User: The target is a VRR-NUC domain-containing protein from Enterococcus.

Target sequence: MILEKDVESYFKKQIEKKGAWCPKWESPGTRGVPDRLVFLPEGRITVVEMKRPKGGVVSKSQKKIAEKLRDLGHSVWHCYSKEEADWLINTFEEMGWLQ

Starting nanobody, numbered sequentially: DVQLQESGGGSVQAGGSLTLSCTASGLVYDIYRAGWYRQAPGKERELIATISDLGDTLYKDSVQGRFIITRDNTGDNTKSTVTLQMNRLKPEDTAVYYCNTFLRRTSRETWGQGTRVTVSS

Computed backbone of the complex, before any changes:
């Protein structure tokens, strides 16, 4: 059984090997913030929400925060597996955003 | 598995617009991400736009603000269309454009055969 924390740990490890910094986002008093901030080279920032591979759901508070971020021009990525993590990291590489 | 059919390529003068379409059929509800790549003569294929099943988009800097990727599923769950609206086209946008999809369950990519876009100065 693959847990959400296993996907999260994998994503952090893999993307930080590529020159990013992927700290946990904690916001006391604000529910539903994505799990991870992703700081990329050249001043780029995005956010990633980790979900367990089976039965993971996006809560109402998570949807509300995601809408706020999108209204401000930020993408919120949802990641349900190590395979999706690999895809996302490769996407950033193909965009030229990772070293 | 899905099958992809691309259309909308052609020739246009600089400053013009084209709309590319990619119609997916088969297990379209399993498509996690879709995207457009392009390959100019003598160059490596490059990813220029992608869209998730939740509508999140990402654009390469060279097309940001000029290209718009959208995704629409039909109500019958047998077809999904991914569209690339290309505006203010430049000669450097000349390439063969490929649609691609990523299936969630199998983690498998599927590619279209490509459609040619030529932008003359």
């Amino acid at each position: 059984m693959i847990l959400e924390k296993d996907v999260e740990s994998y994503f952090k490890k893999q993307i930080e090997k590529k020159g990013a910094w992927c700290p946990k986002w904690e916001s006391p008093g604000t529910r539903g913030v994505p799990d991870r901030l992703v700081f990329l080279p050249e001043g780029r920032i995005t956010v990633v929400e980790m979900k367990r591979p089976k039965g993971g759901v996006v809560s109402k508070s998570q949807k509300k925060i995601a809408e706020k971020l999108r209204d401000l021009g930020h993408s919120v990525w949802h990641c349900y597996s190590k395979e999706e993590a690999d895809w996302l990291i490769n996407t950033f590489e193909e965009m030229g955003w990772l070293q | 598995d899905v099958q992809l059919q691309e259309s909308g390529g052609g020739s246009v003068q600089a400053g013009g617009s084209l709309t590319l379409s990619c119609t997916a059929s088969g297990l379209v509800y399993d498509i996690y991400r879709a995207g457009w790549y392009r390959q100019a003569p003598g160059k490596e294929r490059e990813l220029i736009a992608t869209i998730s099943d939740l509508g999140d988009t990402l654009y390469k800097d060279s097309v940001q603000g000029r290209f718009i990727i959208t995704r629409d599923n039909t109500g019958d769950n047998t077809k999904s269309t991914v569209t690339l609206q290309m505006n203010r086209l430049k000669p450097e946008d000349t390439a063969v454009y490929y649609c691609n999809t990523f299936l969630r369950r199998t983690s498998r990519e599927t590619w279209g055969q490509g459609t040619r876009v030529t932008v003359s100065s």

Model: All structures and outcomes here are predictions, not measurements, and real binding may differ.

User: The first trial edits the nanobody from Y to K at position 32 and F to W at position 102. What happens?

Model: Y32 touches target E84 and hydrogen-bonds to the H78 backbone, while F102 rests on target W87. Predicted affinity rises, making this the working design. K32 trades the hydrogen bond for a salt bridge to target E84, and W102 spans target E83, E84 and W87. Charge pairing, broader helix coverage or both may help.

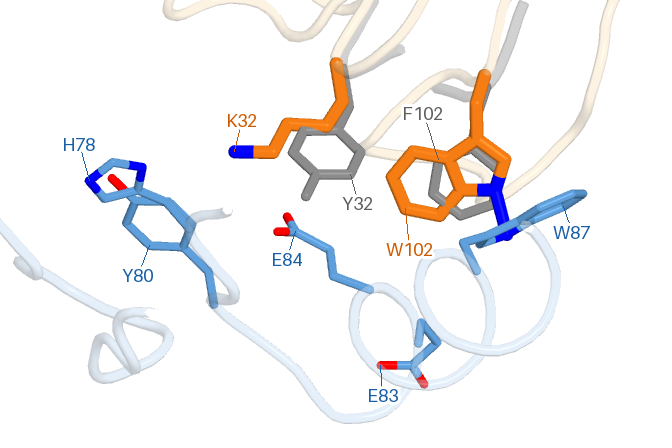
Y to K at position 32 and F to W at position 102 near target E84 and W87, with old side chains gray, new ones orange and target residues blue. Each close-up shows one of several predicted models, with close polar atoms joined by dashes; a bond that most other predictions lack is treated as absent in the text.

User: What about R to F at position 104 and E to D at position 109?

Model: R104 grazes target E84, and E109 has no stable contact. Predicted affinity holds level, so the working design stays. F104 only brushes target S81 and E84 and D109 remains free, suggesting both positions are peripheral.

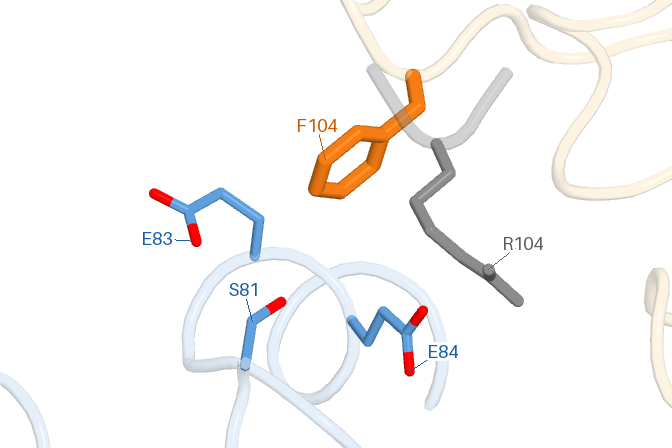
R to F at position 104, near target S81 and E84.

User: And L to T at position 58 with W to H at position 102?

Model: L58 meets target W77, F92 and W97; W102 covers target E83, E84 and W87. This brings a predicted loss. T58 and H102 hydrogen-bond to target S75 and W87 respectively, but these smaller, polar residues probably sacrifice useful packing.

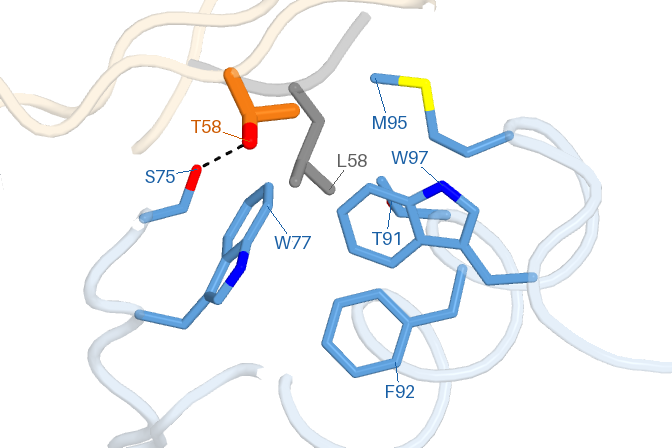
L to T at position 58, near target S75, W77 and F92.

User: D to T at position 56 and S to R at position 107?

Model: D56 salt-bridges target R70 and hydrogen-bonds to the V76 backbone; S107 skims target E83. Predicted affinity falls sharply. No reliable binding arrangement emerges, so blaming the missing acid is only a guess.

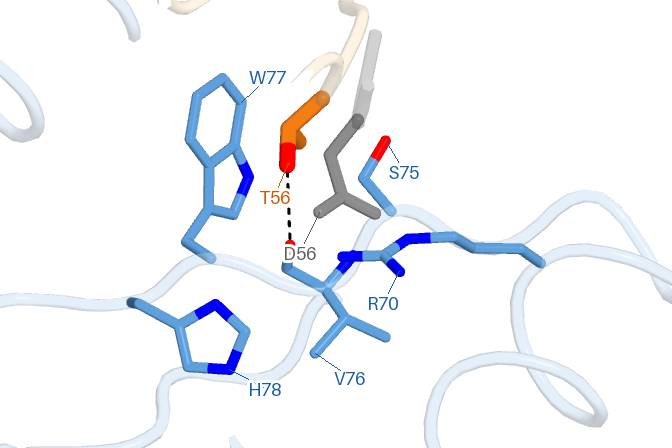
D to T at position 56, near target R70 and V76.

User: How about L to E at position 54 with D to L at position 56?

Model: L54 leans on target H78, and D56 pairs with target R70. Predicted affinity is about unchanged, and neither edit is kept. E54 hydrogen-bonds to target H78 and Y80 while L56 meets target W77, possibly offsetting the lost salt bridge.

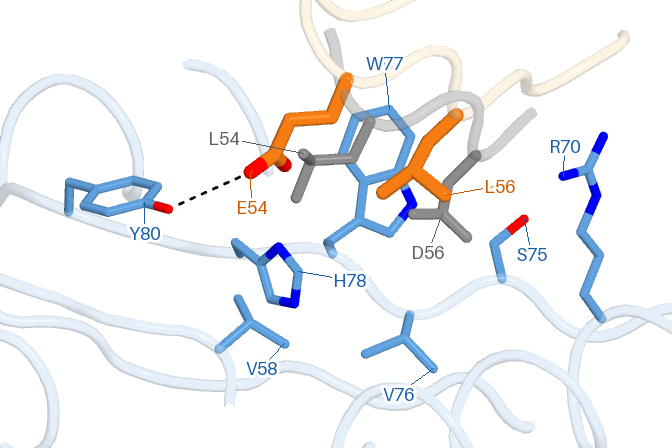
L to E at position 54 and D to L at position 56, near target R70, W77 and H78.

User: L to V at position 58 and S to H at position 107?

Model: L58 sits against target W77, F92 and W97, with S107 just reaching target E83. Predicted affinity falls. H107 contacts target E83, but V58 exchanges target F92 for M95, and binder D56 loses its bond to target V76. Valine may fit this patch less well.

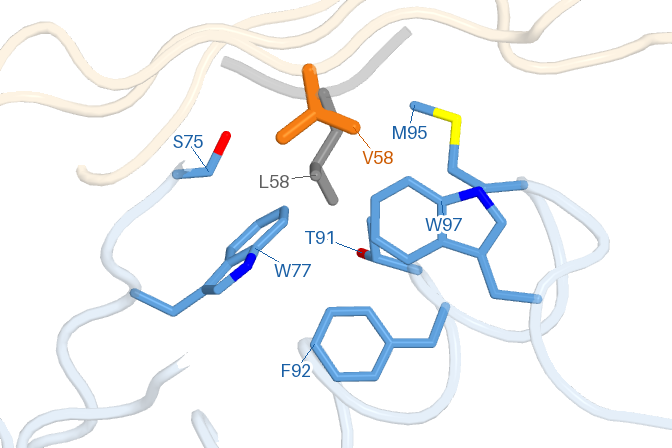
L to V at position 58, near target F92 and M95.

User: What of L to E at position 54 with E to N at position 109?

Model: L54 touches target H78, while E109 has no lasting partner. A predicted gain makes this the working design. E54 hydrogen-bonds to target H78 and salt-bridges R70; N109 stays free. A second acid beside binder D56 plausibly helps, though neither edit is tested alone.

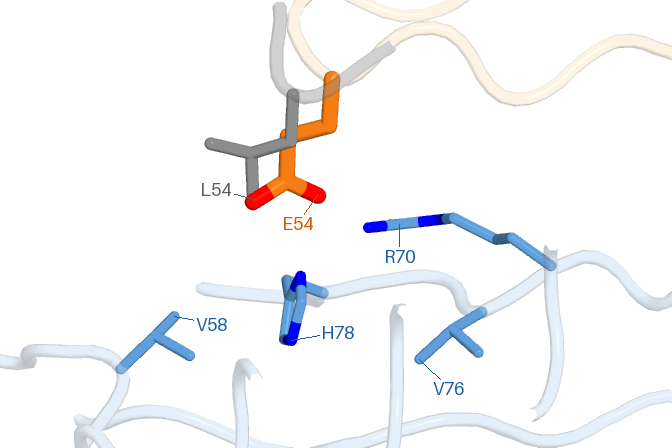
L to E at position 54, near target R70 and H78.

User: D to T at position 56 and L to Y at position 58?

Model: D56 holds target R70 and V76, and L58 lies among target W77, F92 and W97. The predicted loss is large. The complex is too uncertain to interpret, as in the earlier trial containing T56.

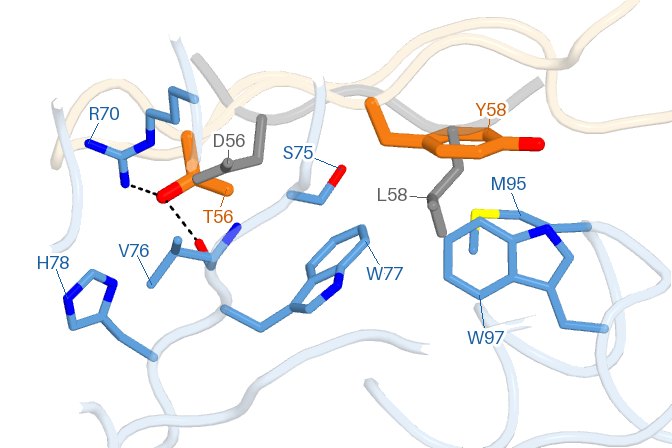
D to T at position 56 and L to Y at position 58, near target R70 and W77.

User: S to F at position 52 with D to E at position 56?

Model: S52 grazes target W77, while D56 bonds to target R70 and V76. Predicted affinity falls steeply. F52 reaches target W77, W87 and L88 and E56 preserves both bonds, but binder T57 loses its backbone hydrogen bond to target S75. The added bulk may displace the loop.

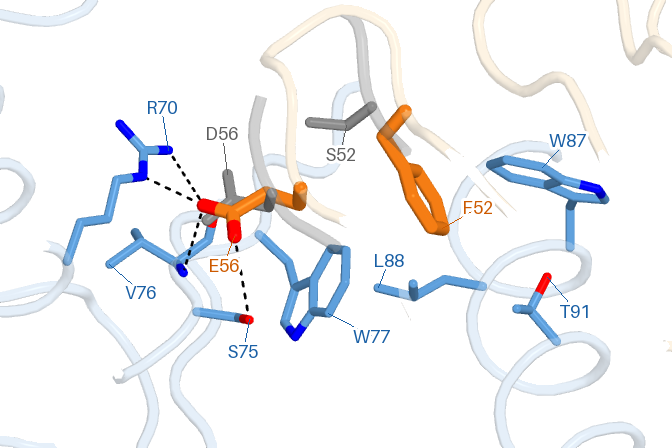
S to F at position 52 and D to E at position 56, near target R70, W77 and W87.

User: And R to F at position 33 with L to M at position 58?

Model: R33 rests on target W87, and L58 on target W77, F92 and W97. Predicted affinity rises sharply, and both edits enter the working design. F33 touches target W77 and W87, while M58 keeps leucine's partners and adds target W87, T91 and M95. An uncharged ring and a flexible nonpolar chain probably suit this hydrophobic surface.

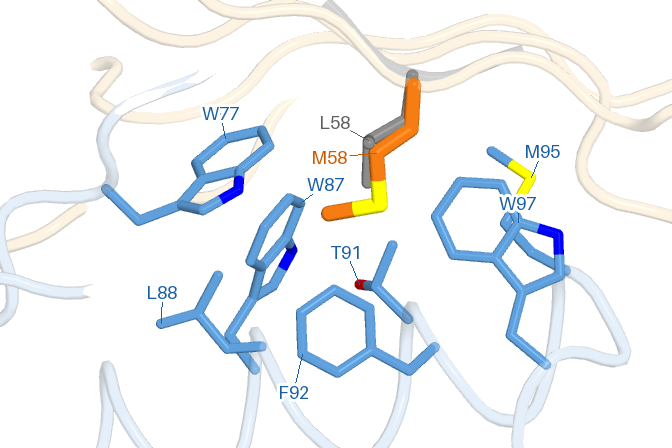
L to M at position 58, near target W77, W87 and M95.

User: M to A at position 58 and W to Y at position 102?

Model: M58 spans that hydrophobic patch, and W102 covers target E83, E84 and W87. The result is a predicted loss. A58 no longer reaches target W87, T91 or F92, and Y102 retains only W87, so reduced coverage is a likely cause.

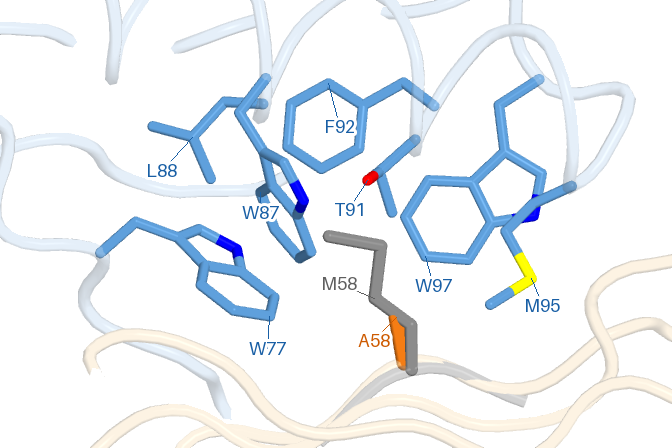
M to A at position 58, near target W87, T91 and F92.

User: What about S to A at position 52 and D to Y at position 56?

Model: S52 contacts target W77; D56 bonds to target R70 and V76. Predicted affinity falls. A52 still touches W77 and Y56 hydrogen-bonds to R70, but the V76 bond and the salt bridges to R70 disappear, which may account for it.

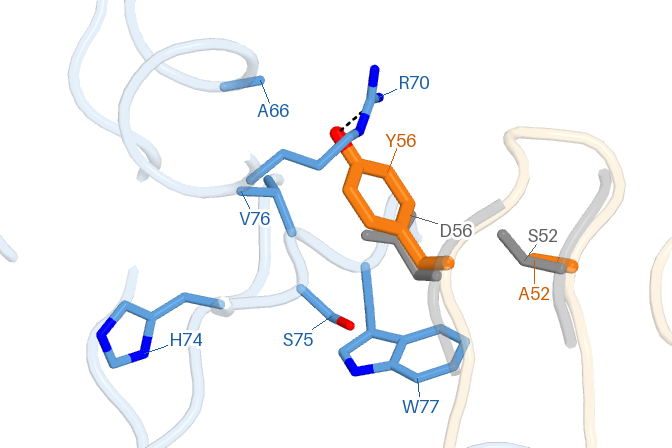
S to A at position 52 and D to Y at position 56, near target R70 and W77.

User: M to N at position 58 with R to K at position 104?

Model: M58 fills the target's hydrophobic patch, and R104 brushes target E84. There is a predicted loss. K104 behaves much like arginine, while N58 keeps only target W77 and W97. A polar amide probably suits these surroundings poorly.

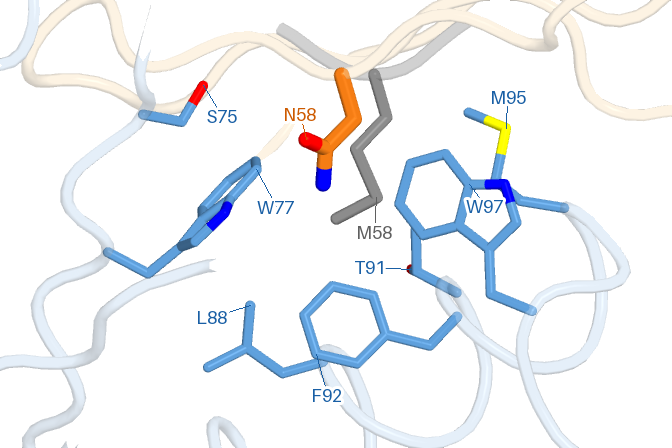
M to N at position 58, near target W77 and W97.

User: F to W at position 33 and W to L at position 102?

Model: F33 meets target W77 and W87; W102 lies across target E83, E84 and W87. A large predicted loss follows. W33 swaps target W77 for L88, and L102 touches only W87. Either edit could disrupt packing around the target's tryptophans.

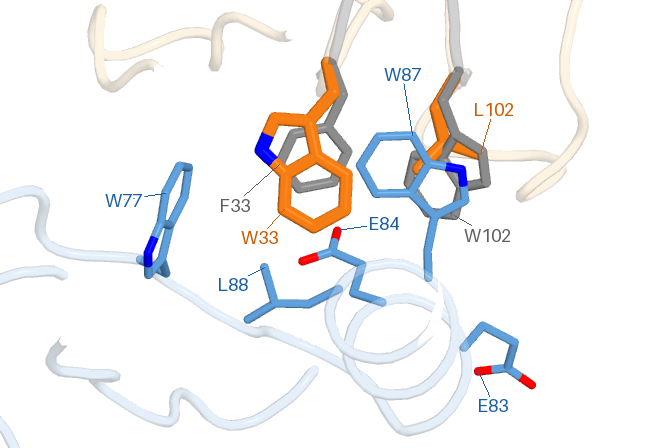
F to W at position 33 and W to L at position 102, near target W77 and W87.

User: How about D to E at position 53 with M to A at position 58?

Model: D53 has no stable contact, whereas M58 spans the target's hydrophobic patch. Predicted affinity barely moves, and the working design stands. E53 stays free, A58 keeps only target W77 and W97, and binder E54 loses its bonds to target R70 and H78. The contacts do not explain this tolerance.

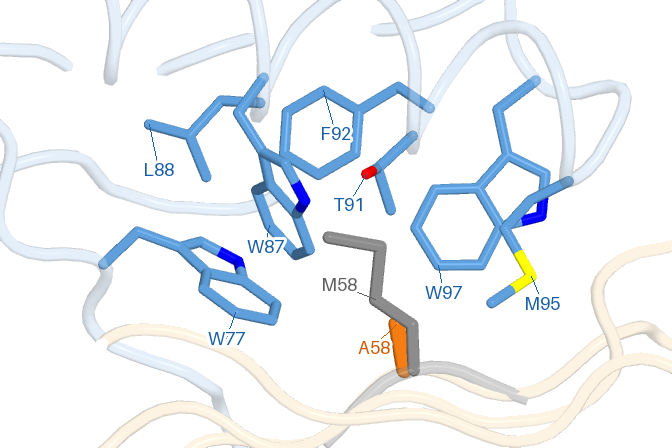
M to A at position 58, near target W77 and W97.

User: K to G at position 32 and W to M at position 102?

Model: K32 bonds to target E84 and the H78 backbone, and W102 covers target E83, E84 and W87. Predicted affinity falls a long way. G32 makes no lasting contact and M102 loses E83. Binder R104 now salt-bridges target E84, apparently without compensating enough.

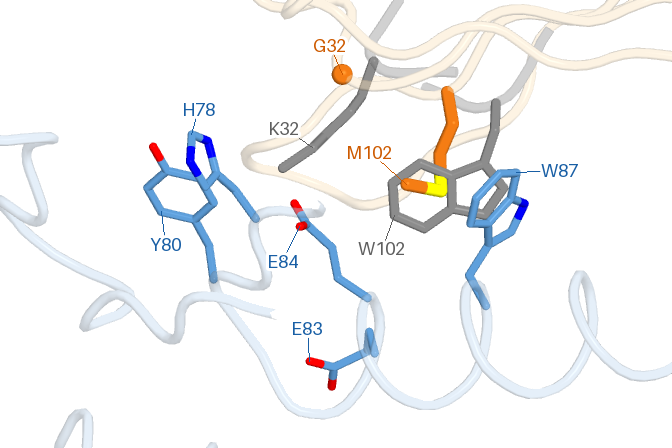
K to G at position 32 and W to M at position 102, near target H78 and E84.

User: And F to M at position 33 with T to I at position 50?

Model: Both old residues touch target W87, and F33 also meets W77. The pair gives a predicted loss. M33 keeps those partners and I50 adds target W77 and M95, but binder S52 loses W77 and binder M58 loses W87, perhaps through crowding.

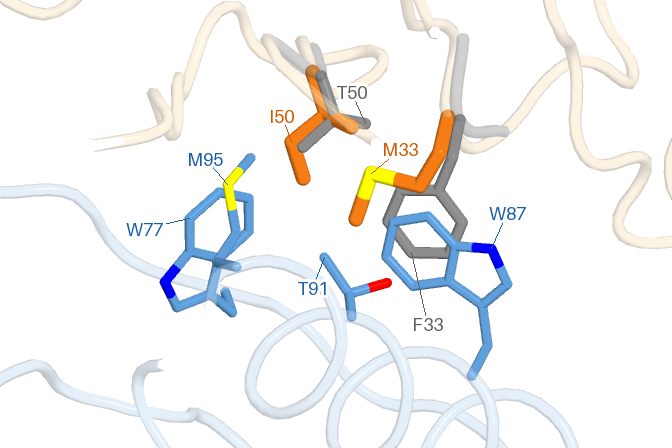
F to M at position 33 and T to I at position 50, near target W77 and W87.

User: S to K at position 52 and Y to D at position 59?

Model: S52 rests on target W77, and Y59 skims target M95 and W97. Predicted affinity falls. D59 remains marginal. K52 hydrogen-bonds to target V76 and H78 but brings positive charge near target R70, whose salt bridge with binder E54 disappears. Repulsion is a plausible cause.

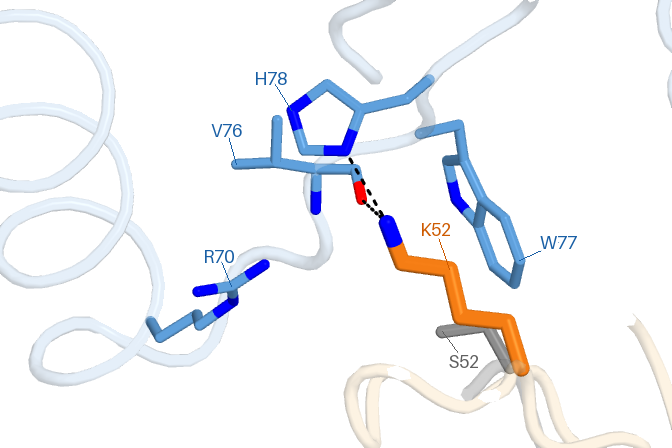
S to K at position 52, near target R70, V76 and H78.

User: D to E at position 56 with W to Q at position 102?

Model: D56 bonds to target R70 and V76; W102 spans target E83, E84 and W87. The predicted loss is large. E56 keeps aspartate's contacts, but binder E54 loses its bridge to R70 and Q102 hardly reaches W87. Both the longer acid and the missing ring may contribute.

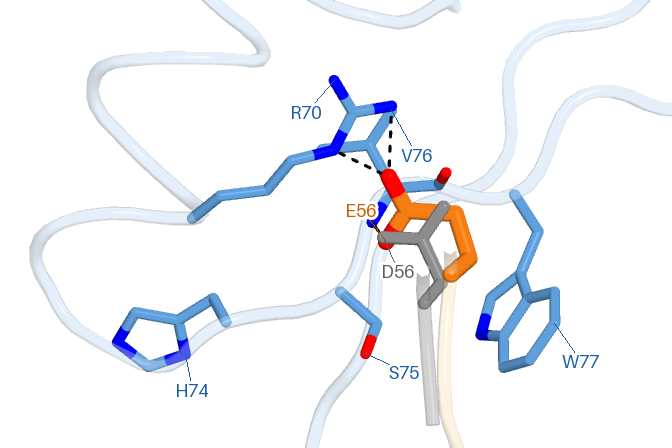
D to E at position 56, near target R70 and V76.

User: Which design comes out best, and what does this target want?

Model: The best carries K32, F33, E54, M58, W102 and N109, for a large predicted gain over the start: DVQLQESGGGSVQAGGSLTLSCTASGLVYDIKFAGWYRQAPGKERELIATISDEGDTMYKDSVQGRFIITRDNTGDNTKSTVTLQMNRLKPEDTAVYYCNTWLRRTSRNTWGQGTRVTVSS

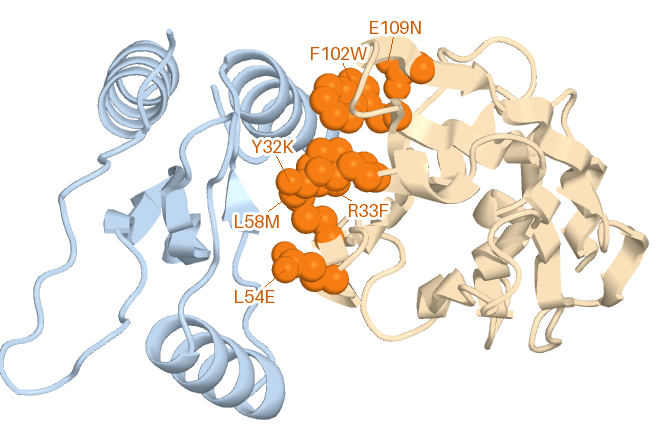
The final complex, with the target pale blue, the binder pale orange and changed side chains as orange spheres.

The predictions favor nonpolar coverage around target W77 and W87, with phenylalanine at binder position 33, methionine at 58 and tryptophan at 102. Around that core they favor complementary charges: binder K32 against target E84, and binder E54 and D56 against target R70. The nanobody's framework adds support, with Y37 and K60 bonding to target E94 and D61 to target R44.

Because edits come in pairs, individual preferences remain inferences. Every trial replacing binder W102 gives a predicted loss, as does every replacement of D56 except leucine introduced together with E54. The predictions also argue against bulk or positive charge at binder position 52 and polar side chains at 58, although alanine at 58 is tolerated in one pairing.